The target is an ester cyclase from an Anaerolineales bacterium.

Target sequence: MTPEEKMALVKGLILSRDVEAARQHPGLAEEIPMLQMLAIAFSDVEVAVPLQFCDGDWVATQAIYHQTHTGSFMGIPATNKRIKTEVLMFHRVVDGKIVQQHSQANSAEMMGELGALRRFDH

Starting nanobody, numbered sequentially along the chain: QVQLVESGGGLVQAGGSLRLSCAASGSIFSINAMGWYRQAPGKERELVAAIWGRNNIYYADSVKGRFTISRDNAKNTVYLQMNSLKPEDTAVYYCNFGVLYLLPDGPTVEDYWGKGTPVTVSS

A model of the two together, with the target as the first chain:
């Protein structure tokens, strides 16, 4: 695959948020339960990919998610708040398959936007 | 039914350490999120630390650098190592597990809560 094809593969998975397509990639297997949990917790999801580059087998991607907290997440009942989350991801692509994945999200900012200091009055 | 059992709380002097444990038992399909909350008298319950997915970790600013969350997925157990304890850390500490279930109509998540373990930090 060319660098452009590797980047397009990764970007297509990120933008589609297609769990069944993700299952076809061995390096994403451990992320499937988290993707399912996030789909329950958040709706009206908008994803942008402002930056992406490729070097050898590795694709680096910046993804920006805007999504509404409409389900339970981490014991926090739905707040209906619109949140922004930045995720930085690295994917290793070999023979048209993602075989490794690493990511880092801005978790403190996300939890602050959800109002992690809450009463349990739900 | 899933049951959560906390342990490791108690009385400690300021500057001391405690390690909290919370183990889940029962019919468990998949635990995707584990966290520790605390509630001091007269205050709202606050999220102290959480771990979800493969490598996502959150700490409240008030505990960052002093507390460490960890888990043992084989034992369905989450831990909170609490170092350099302060009187302001005095609270009842609760664990929370988010458990994923795959149903015919799609996946769902159930939240389970422990009964709480008291922590008192004396000055």
């Amino acid at each position: 695959m060319t660098p452009e094809e590797k980047m397009a593969l990764v970007k297509g998975l990120i933008l589609s948020r297609d769990v069944e397509a993700a299952r076809q990639h061995p390096g994403l297997a451990e992320e499937i339960p988290m993707l399912q949990m996030l789909a329950i917790a958040f709706s009206d999801v908008e994803v942008a990919v402002p930056l992406q580059f490729c070097d050898g087998d590795w694709v680096a991607t910046q993804a920006i998610y805007h999504q509404t907290h409409t389900g339970s997440f981490m014991g926090i009942p739905a707040t209906n708040k619109r949140i922004k989350t930045e995720v930085l991801m690295f994917h290793r692509v070999v023979d048209g398959k993602i075989v490794q994945q690493h990511s880092q999200a801005n978790s403190a900012e996300m939890m602050g936007e959800l109002g992690a200091l809450r009463r349990f009055d739900h | 039914q899933v049951q959560l059992v906390e342990s490791g709380g108690g009385l400690v002097q300021a500057g001391g350490s405690l390690r909290l444990s919370c183990a889940a038992s029962g019919s468990i399909f998949s635990i995707n999120a584990m966290g520790w909350y605390r509630q001091a008298p007269g205050k709202e319950r606050e999220l102290v630390a959480a771990i979800w997915g493969r490598n996502n970790i959150y700490y409240a600013d008030s505990v960052k650098g002093r507390f460490t969350i960890s888990r043992d997925n084989a034992k369905n157990t989450v831990y909170l190592q609490m170092n350099s304890l302060k009187p302001e850390d005095t609270a009842v500490y609760y664990c929370n597990f988010g458990v994923l279930y795959l149903l015919p109509d799609g996946p769902t998540v159930e939240d389970y809560w422990g009964k709480g373990t008291p922590v008192t930090v004396s000055s």

All structures and binding effects described here are computed predictions, not measurements.

The first mutant is Trp52Phe+Asn55Asp+Pro107Ser. In CDR2, Trp52 sits among target Phe73, Ser107 and several methionines, and Asn55 hydrogen-bonds to the target's Ser103 backbone. Pro107 in CDR3 touches target Gln36 and Ile40. For this combination, the model expects binding to fall. No reliable pose emerges, so the cause is uncertain, though a smaller ring may underfill the methionine patch.

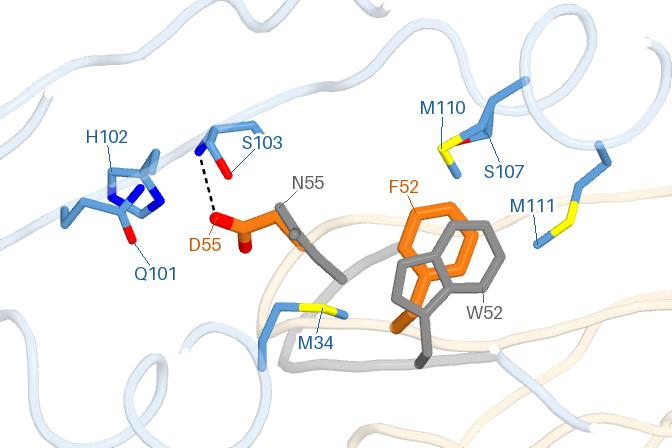
Trp52Phe and Asn55Asp near target Met34, Ser103 and Met110, with old side chains gray, new ones orange and target residues blue. Dashes in these pictures mark polar contacts in a single prediction; the text counts only contacts that most of the models share.

Asp111Lys reverses the charge of a CDR3 residue that hydrogen-bonds to target Ser72. Incorporating it is predicted to reduce affinity sharply. The binder cannot be placed with confidence, perhaps because lysine's side chain cannot accept a hydrogen bond.

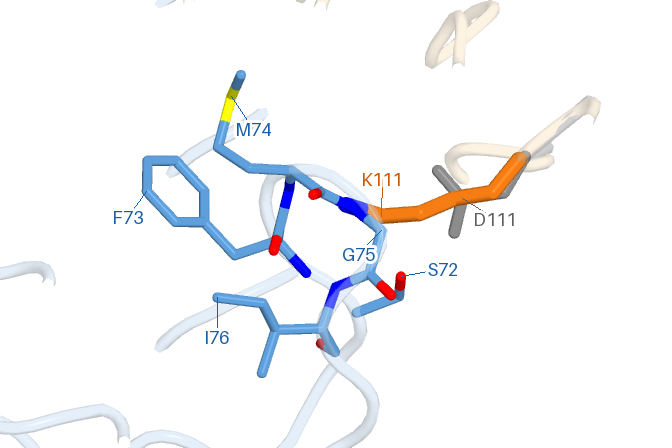
Asp111Lys, laid onto the earlier design's pose, beside target Ser72 through Ile76.

Asn32Tyr+Trp52Arg+Pro107Arg changes the CDR1 contact with target Pro33, the tryptophan in the methionine patch and the proline against target Gln36 and Ile40. With these mutations, the binder is expected to bind far less tightly. There is no dependable pose. Burying a charge among methionines is one plausible cost.

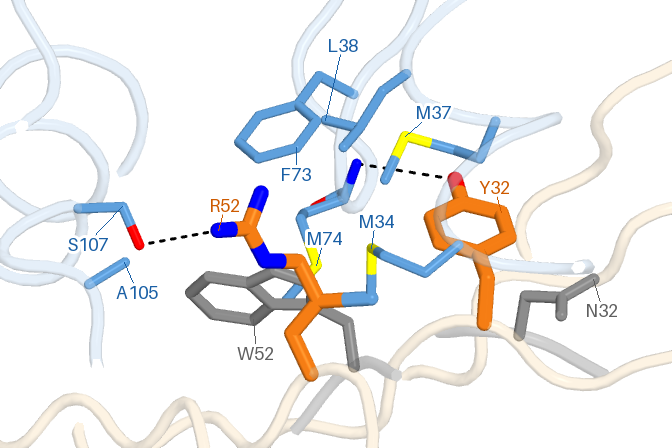
Trp52Arg and Asn32Tyr with target Met34, Met37, Phe73 and Met74.

The Asn32Asp mutant, also built from the starting design, alters only the residue resting on target Pro33. It is predicted to be neither clearly stronger nor weaker, and is set aside. Asp32 keeps that contact and hydrogen-bonds to the target's Met34 backbone, while binder Arg54 loses its packing against target Glu31, possibly offsetting the gain.

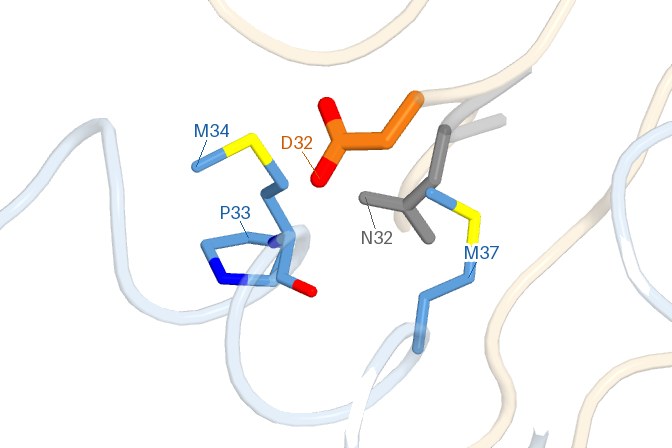
Asn32Asp beside target Pro33, Met34 and Met37.

Tyr58Ile replaces a CDR2 ring lying against target Ala108 and Met111. If it is introduced, the predicted verdict is improved binding, and this mutant becomes the current lead. Ile58 retains both contacts and adds target Ser107, while binder Leu47 gains target Met111 and Leu117 and some other contacts lapse. A compact, branched side chain may fit this helix better.

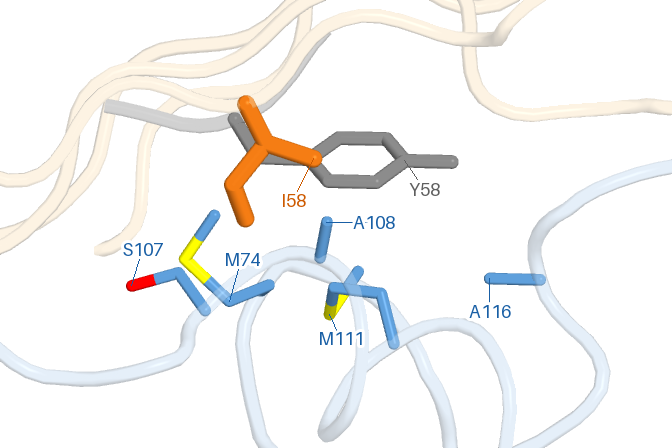
Tyr58Ile against target Ser107, Ala108 and Met111.

Asn96Gln+Pro107Leu+Val109Trp enlarges three CDR3 residues. Asn96 hydrogen-bonds to the target's Gly75 backbone, Pro107 touches target Gln36, and Val109 meets target Met37 and Ile40. The model expects binding to fall steeply from the current lead. It finds no convincing pose; crowding is possible, but no single mutation can be blamed.

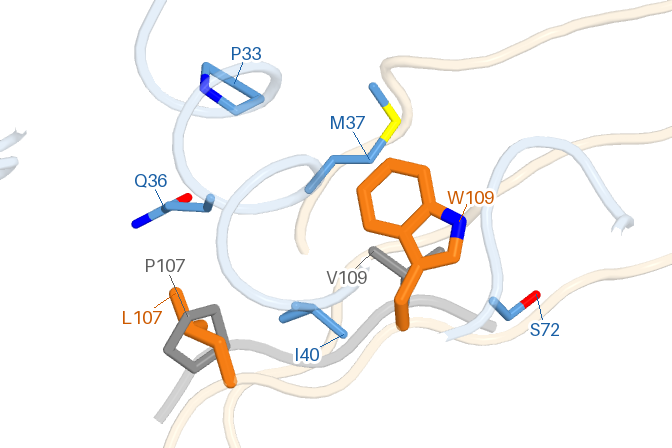
Val109Trp and Pro107Leu near target Gln36, Met37 and Ile40.

Asp111Pro removes the aspartate that bonds to target Ser72 and now also touches target Gly75. Incorporating it is expected to reduce affinity greatly. The modelled complex becomes unreliable. Proline offers no polar side chain and may also distort CDR3.

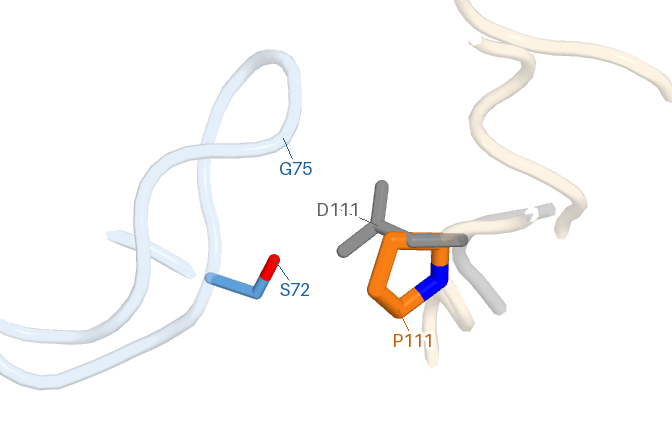
Asp111Pro beside target Ser72 and Gly75.

Asn96Ile+Val109Tyr changes the asparagine bonded to target Gly75 and the valine against target Met37 and Ile40. With this pair, the binder is expected to bind more tightly, and both mutations join the current lead. Ile96 rests on target Met74. Tyr109 keeps the valine's contacts, reaches target Ser72 and Phe73, and hydrogen-bonds to the target's Met74 backbone. Fuller coverage of this loop probably helps, though the two contributions cannot be separated.

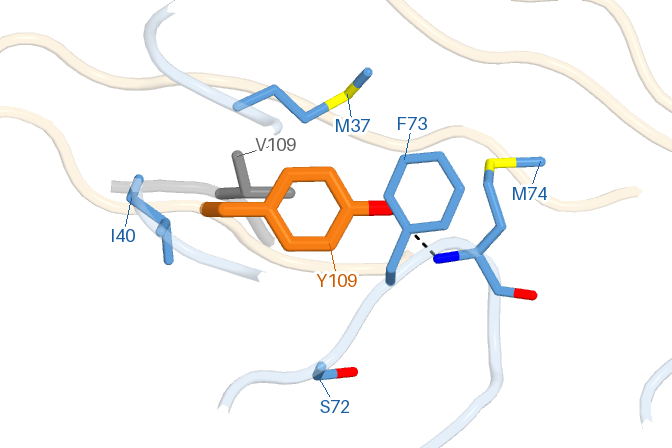
Val109Tyr among target Met37, Ile40, Ser72, Phe73 and Met74.

The Asn55Tyr mutant is built from the current lead, replacing an asparagine that can bond to the target's Ser103 backbone. It is predicted to be the stronger binder and is carried forward. Tyr55 lies along target Gln101, His102 and Ser103, hydrogen-bonding to His102 and the Gln101 backbone. Neighbouring binder Arg54 gives up its own bond to that backbone and settles against target Glu30 and Glu31. Tyrosine seems to suit this strand by pairing a broad face with a polar tip.

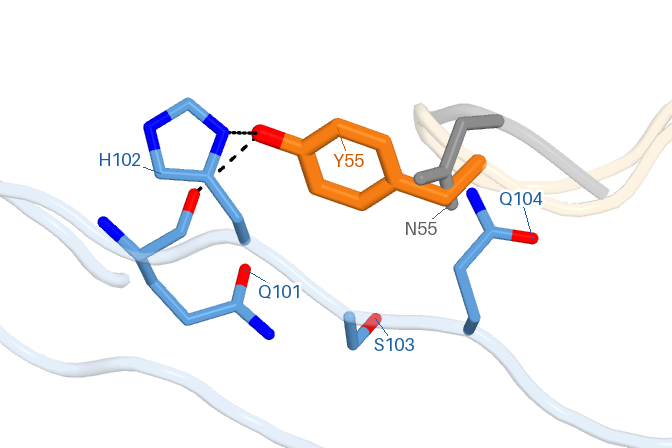
Asn55Tyr along target Gln101 through Gln104.

Tyr55Arg exchanges that ring on the target strand for a flexible, charged side chain. If it is introduced, the computed verdict is impaired binding. Arg55 finds no lasting partner, and binder Arg54 loses its packing against target Glu31, suggesting that length and polarity cannot stand in for the ring.

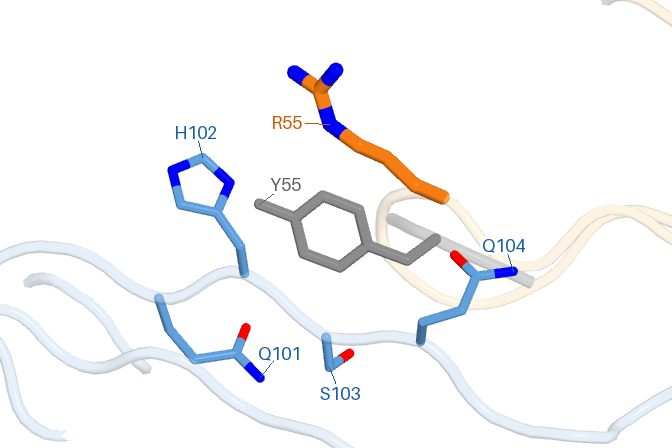
Tyr55Arg along target Gln101 through Gln104.

Tyr109Phe+Asp111Ala changes two residues that hydrogen-bond to the target's Met74 backbone, with Asp111 also bonding to target Ser72 and the Gly75 backbone. For this pair, the model expects binding to fall sharply. Phe109 touches only target Met37 and Ile40, and Ala111 makes no stable contact. The lost bonds to the loop are the likely cause.

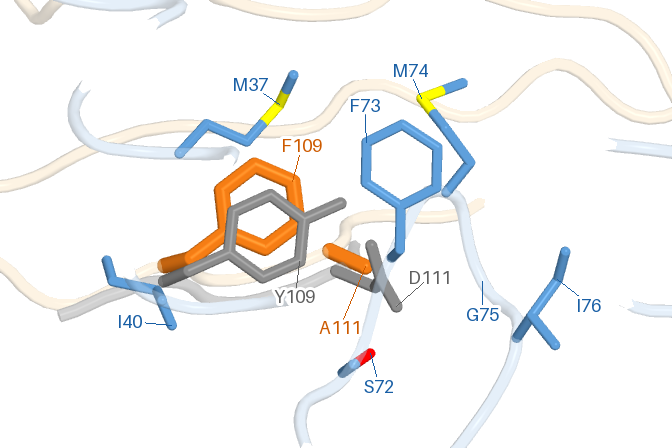
Tyr109Phe+Asp111Ala with target Met37, Ile40 and Ser72 through Ile76.

Tyr109Phe+Asp111Pro alters the same two partners of the target's Ser72 to Gly75 loop. Incorporating both is predicted to reduce affinity severely. Phe109 again holds only target Met37 and Ile40, while Pro111 merely grazes target Ser72. Nonpolar side chains apparently cannot replace the hydrogen bonds here.

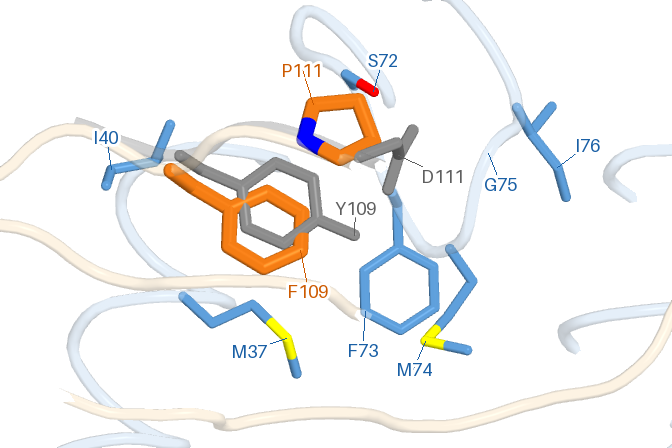
Tyr109Phe+Asp111Pro with target Met37, Ile40 and Ser72 through Ile76.

Ser30Val+Asn32Asp+Leu102Pro spans CDR1 and CDR3. Ser30 only brushes target Pro33, Asn32 rests on target Pro33 and Met37, and Leu102 skims target Gln36. With these mutations, the binder is expected to bind more tightly, and all three enter the current lead. Val30 now sits against target Pro33, Asp32 keeps the asparagine's contacts, and Pro102 has no persistent partner. Elsewhere, binder Arg54, Asp61 and Pro107 gain contacts with target Gln101, Phe120 and Gln36, respectively. Added packing or a stiffer CDR3 could be responsible, since Asn32Asp alone was about neutral in the starting design.

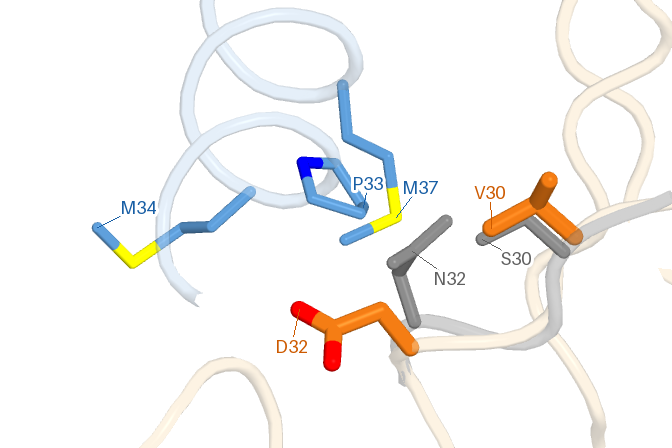
Asn32Asp and Ser30Val near target Pro33, Met34 and Met37.

The Arg54Ala+Leu100Phe+Asp111Gln mutant is built from this lead. Arg54 forms salt bridges with target Glu30 and Glu31, Leu100 in CDR3 covers target Pro33, Gln36 and Met37, and Asp111 bonds to the target loop. The mutant is predicted to be much the weaker binder. Ala54 scarcely reaches target Glu31 and Phe100 keeps only target Gln36, whereas Gln111 preserves the loop bonds. Lost salt bridges and helix packing may both contribute.

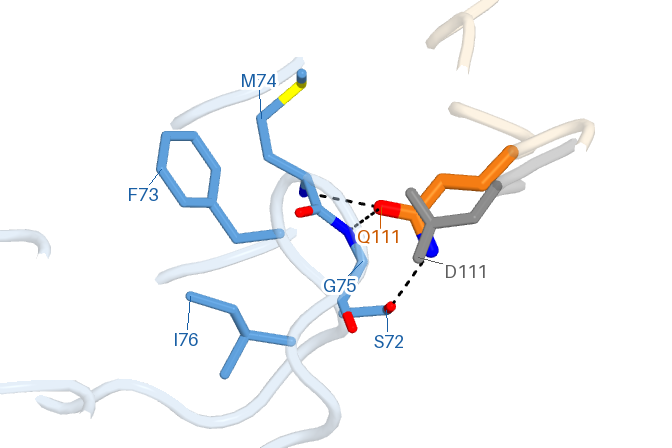
Asp111Gln, within the triple mutant, beside target Ser72 through Ile76.

Asp111Gln alone lengthens and neutralizes the residue bonded to target Ser72, Met74 and Gly75. If it is introduced, the predicted verdict is impaired binding. Gln111 keeps the backbone bonds but touches target Ser72 without bonding, so the shorter carboxylate probably fits better. The loss is milder than in the triple mutant, suggesting an added cost from Arg54Ala, Leu100Phe or both.

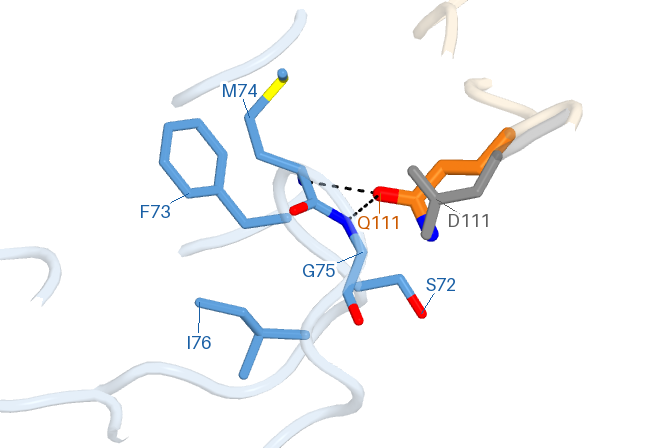
Asp111Gln alone beside target Ser72 through Ile76.

Gly98Lys adds a long, charged side chain where CDR3 only just meets target Met37 and Met74. For this mutation, the model expects binding to fall steeply. No trustworthy pose results, perhaps because the methionines leave neither room nor a polar partner for lysine.

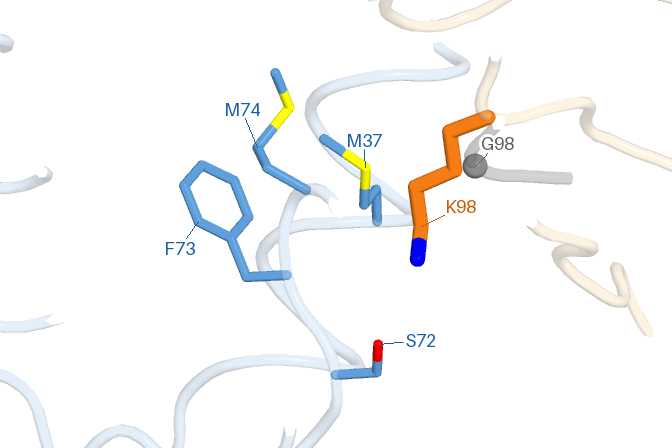
Gly98Lys near target Met37, Ser72, Phe73 and Met74.

The best design overall carries Ser30Val+Asn32Asp+Asn55Tyr+Tyr58Ile+Asn96Ile+Leu102Pro+Val109Tyr. It is predicted to bind far better than the starting nanobody, with a confidently modelled interface.

Final sequence: QVQLVESGGGLVQAGGSLRLSCAASGSIFVIDAMGWYRQAPGKERELVAAIWGRYNIIYADSVKGRFTISRDNAKNTVYLQMNSLKPEDTAVYYCIFGVLYPLPDGPTYEDYWGKGTPVTVSS

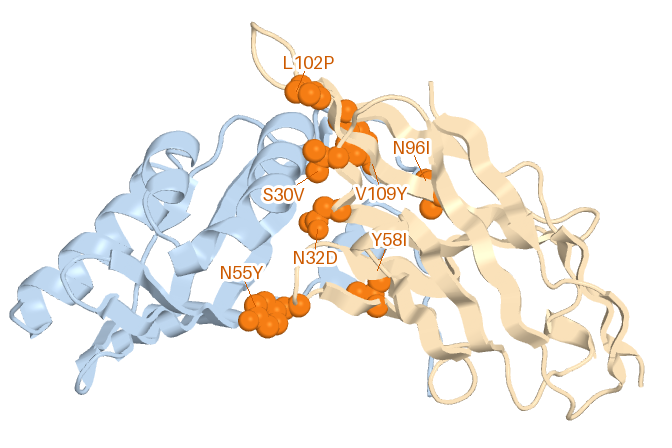
The final complex, with the target pale blue, the binder pale orange and side chains that differ from the start as orange spheres.

The predictions favor a binder that covers the target's methionine-rich surface with hydrophobic side chains and hydrogen-bonds to the adjoining loop and strand. On the binder, that means Trp52 in the methionine patch, compact Ile58 and Leu100 against the helices, and Tyr55 along the strand. Asp111 and Tyr109 supply the bonds to the target's Ser72 to Gly75 loop, with nonpolar Ile96 alongside, while Arg54 pairs with the target's glutamates and Val30 adds packing. The evidence for binder positions 30, 54, 96, 100 and 109, as for 52, comes only from contacts and combined mutations.

The predictions argue against replacing Asp111, even with glutamine, and against lysine at binder position 98 or arginine at 55. Combinations that shrink or charge Trp52, remove Arg54 or strip the polar groups facing the target loop are also disfavored.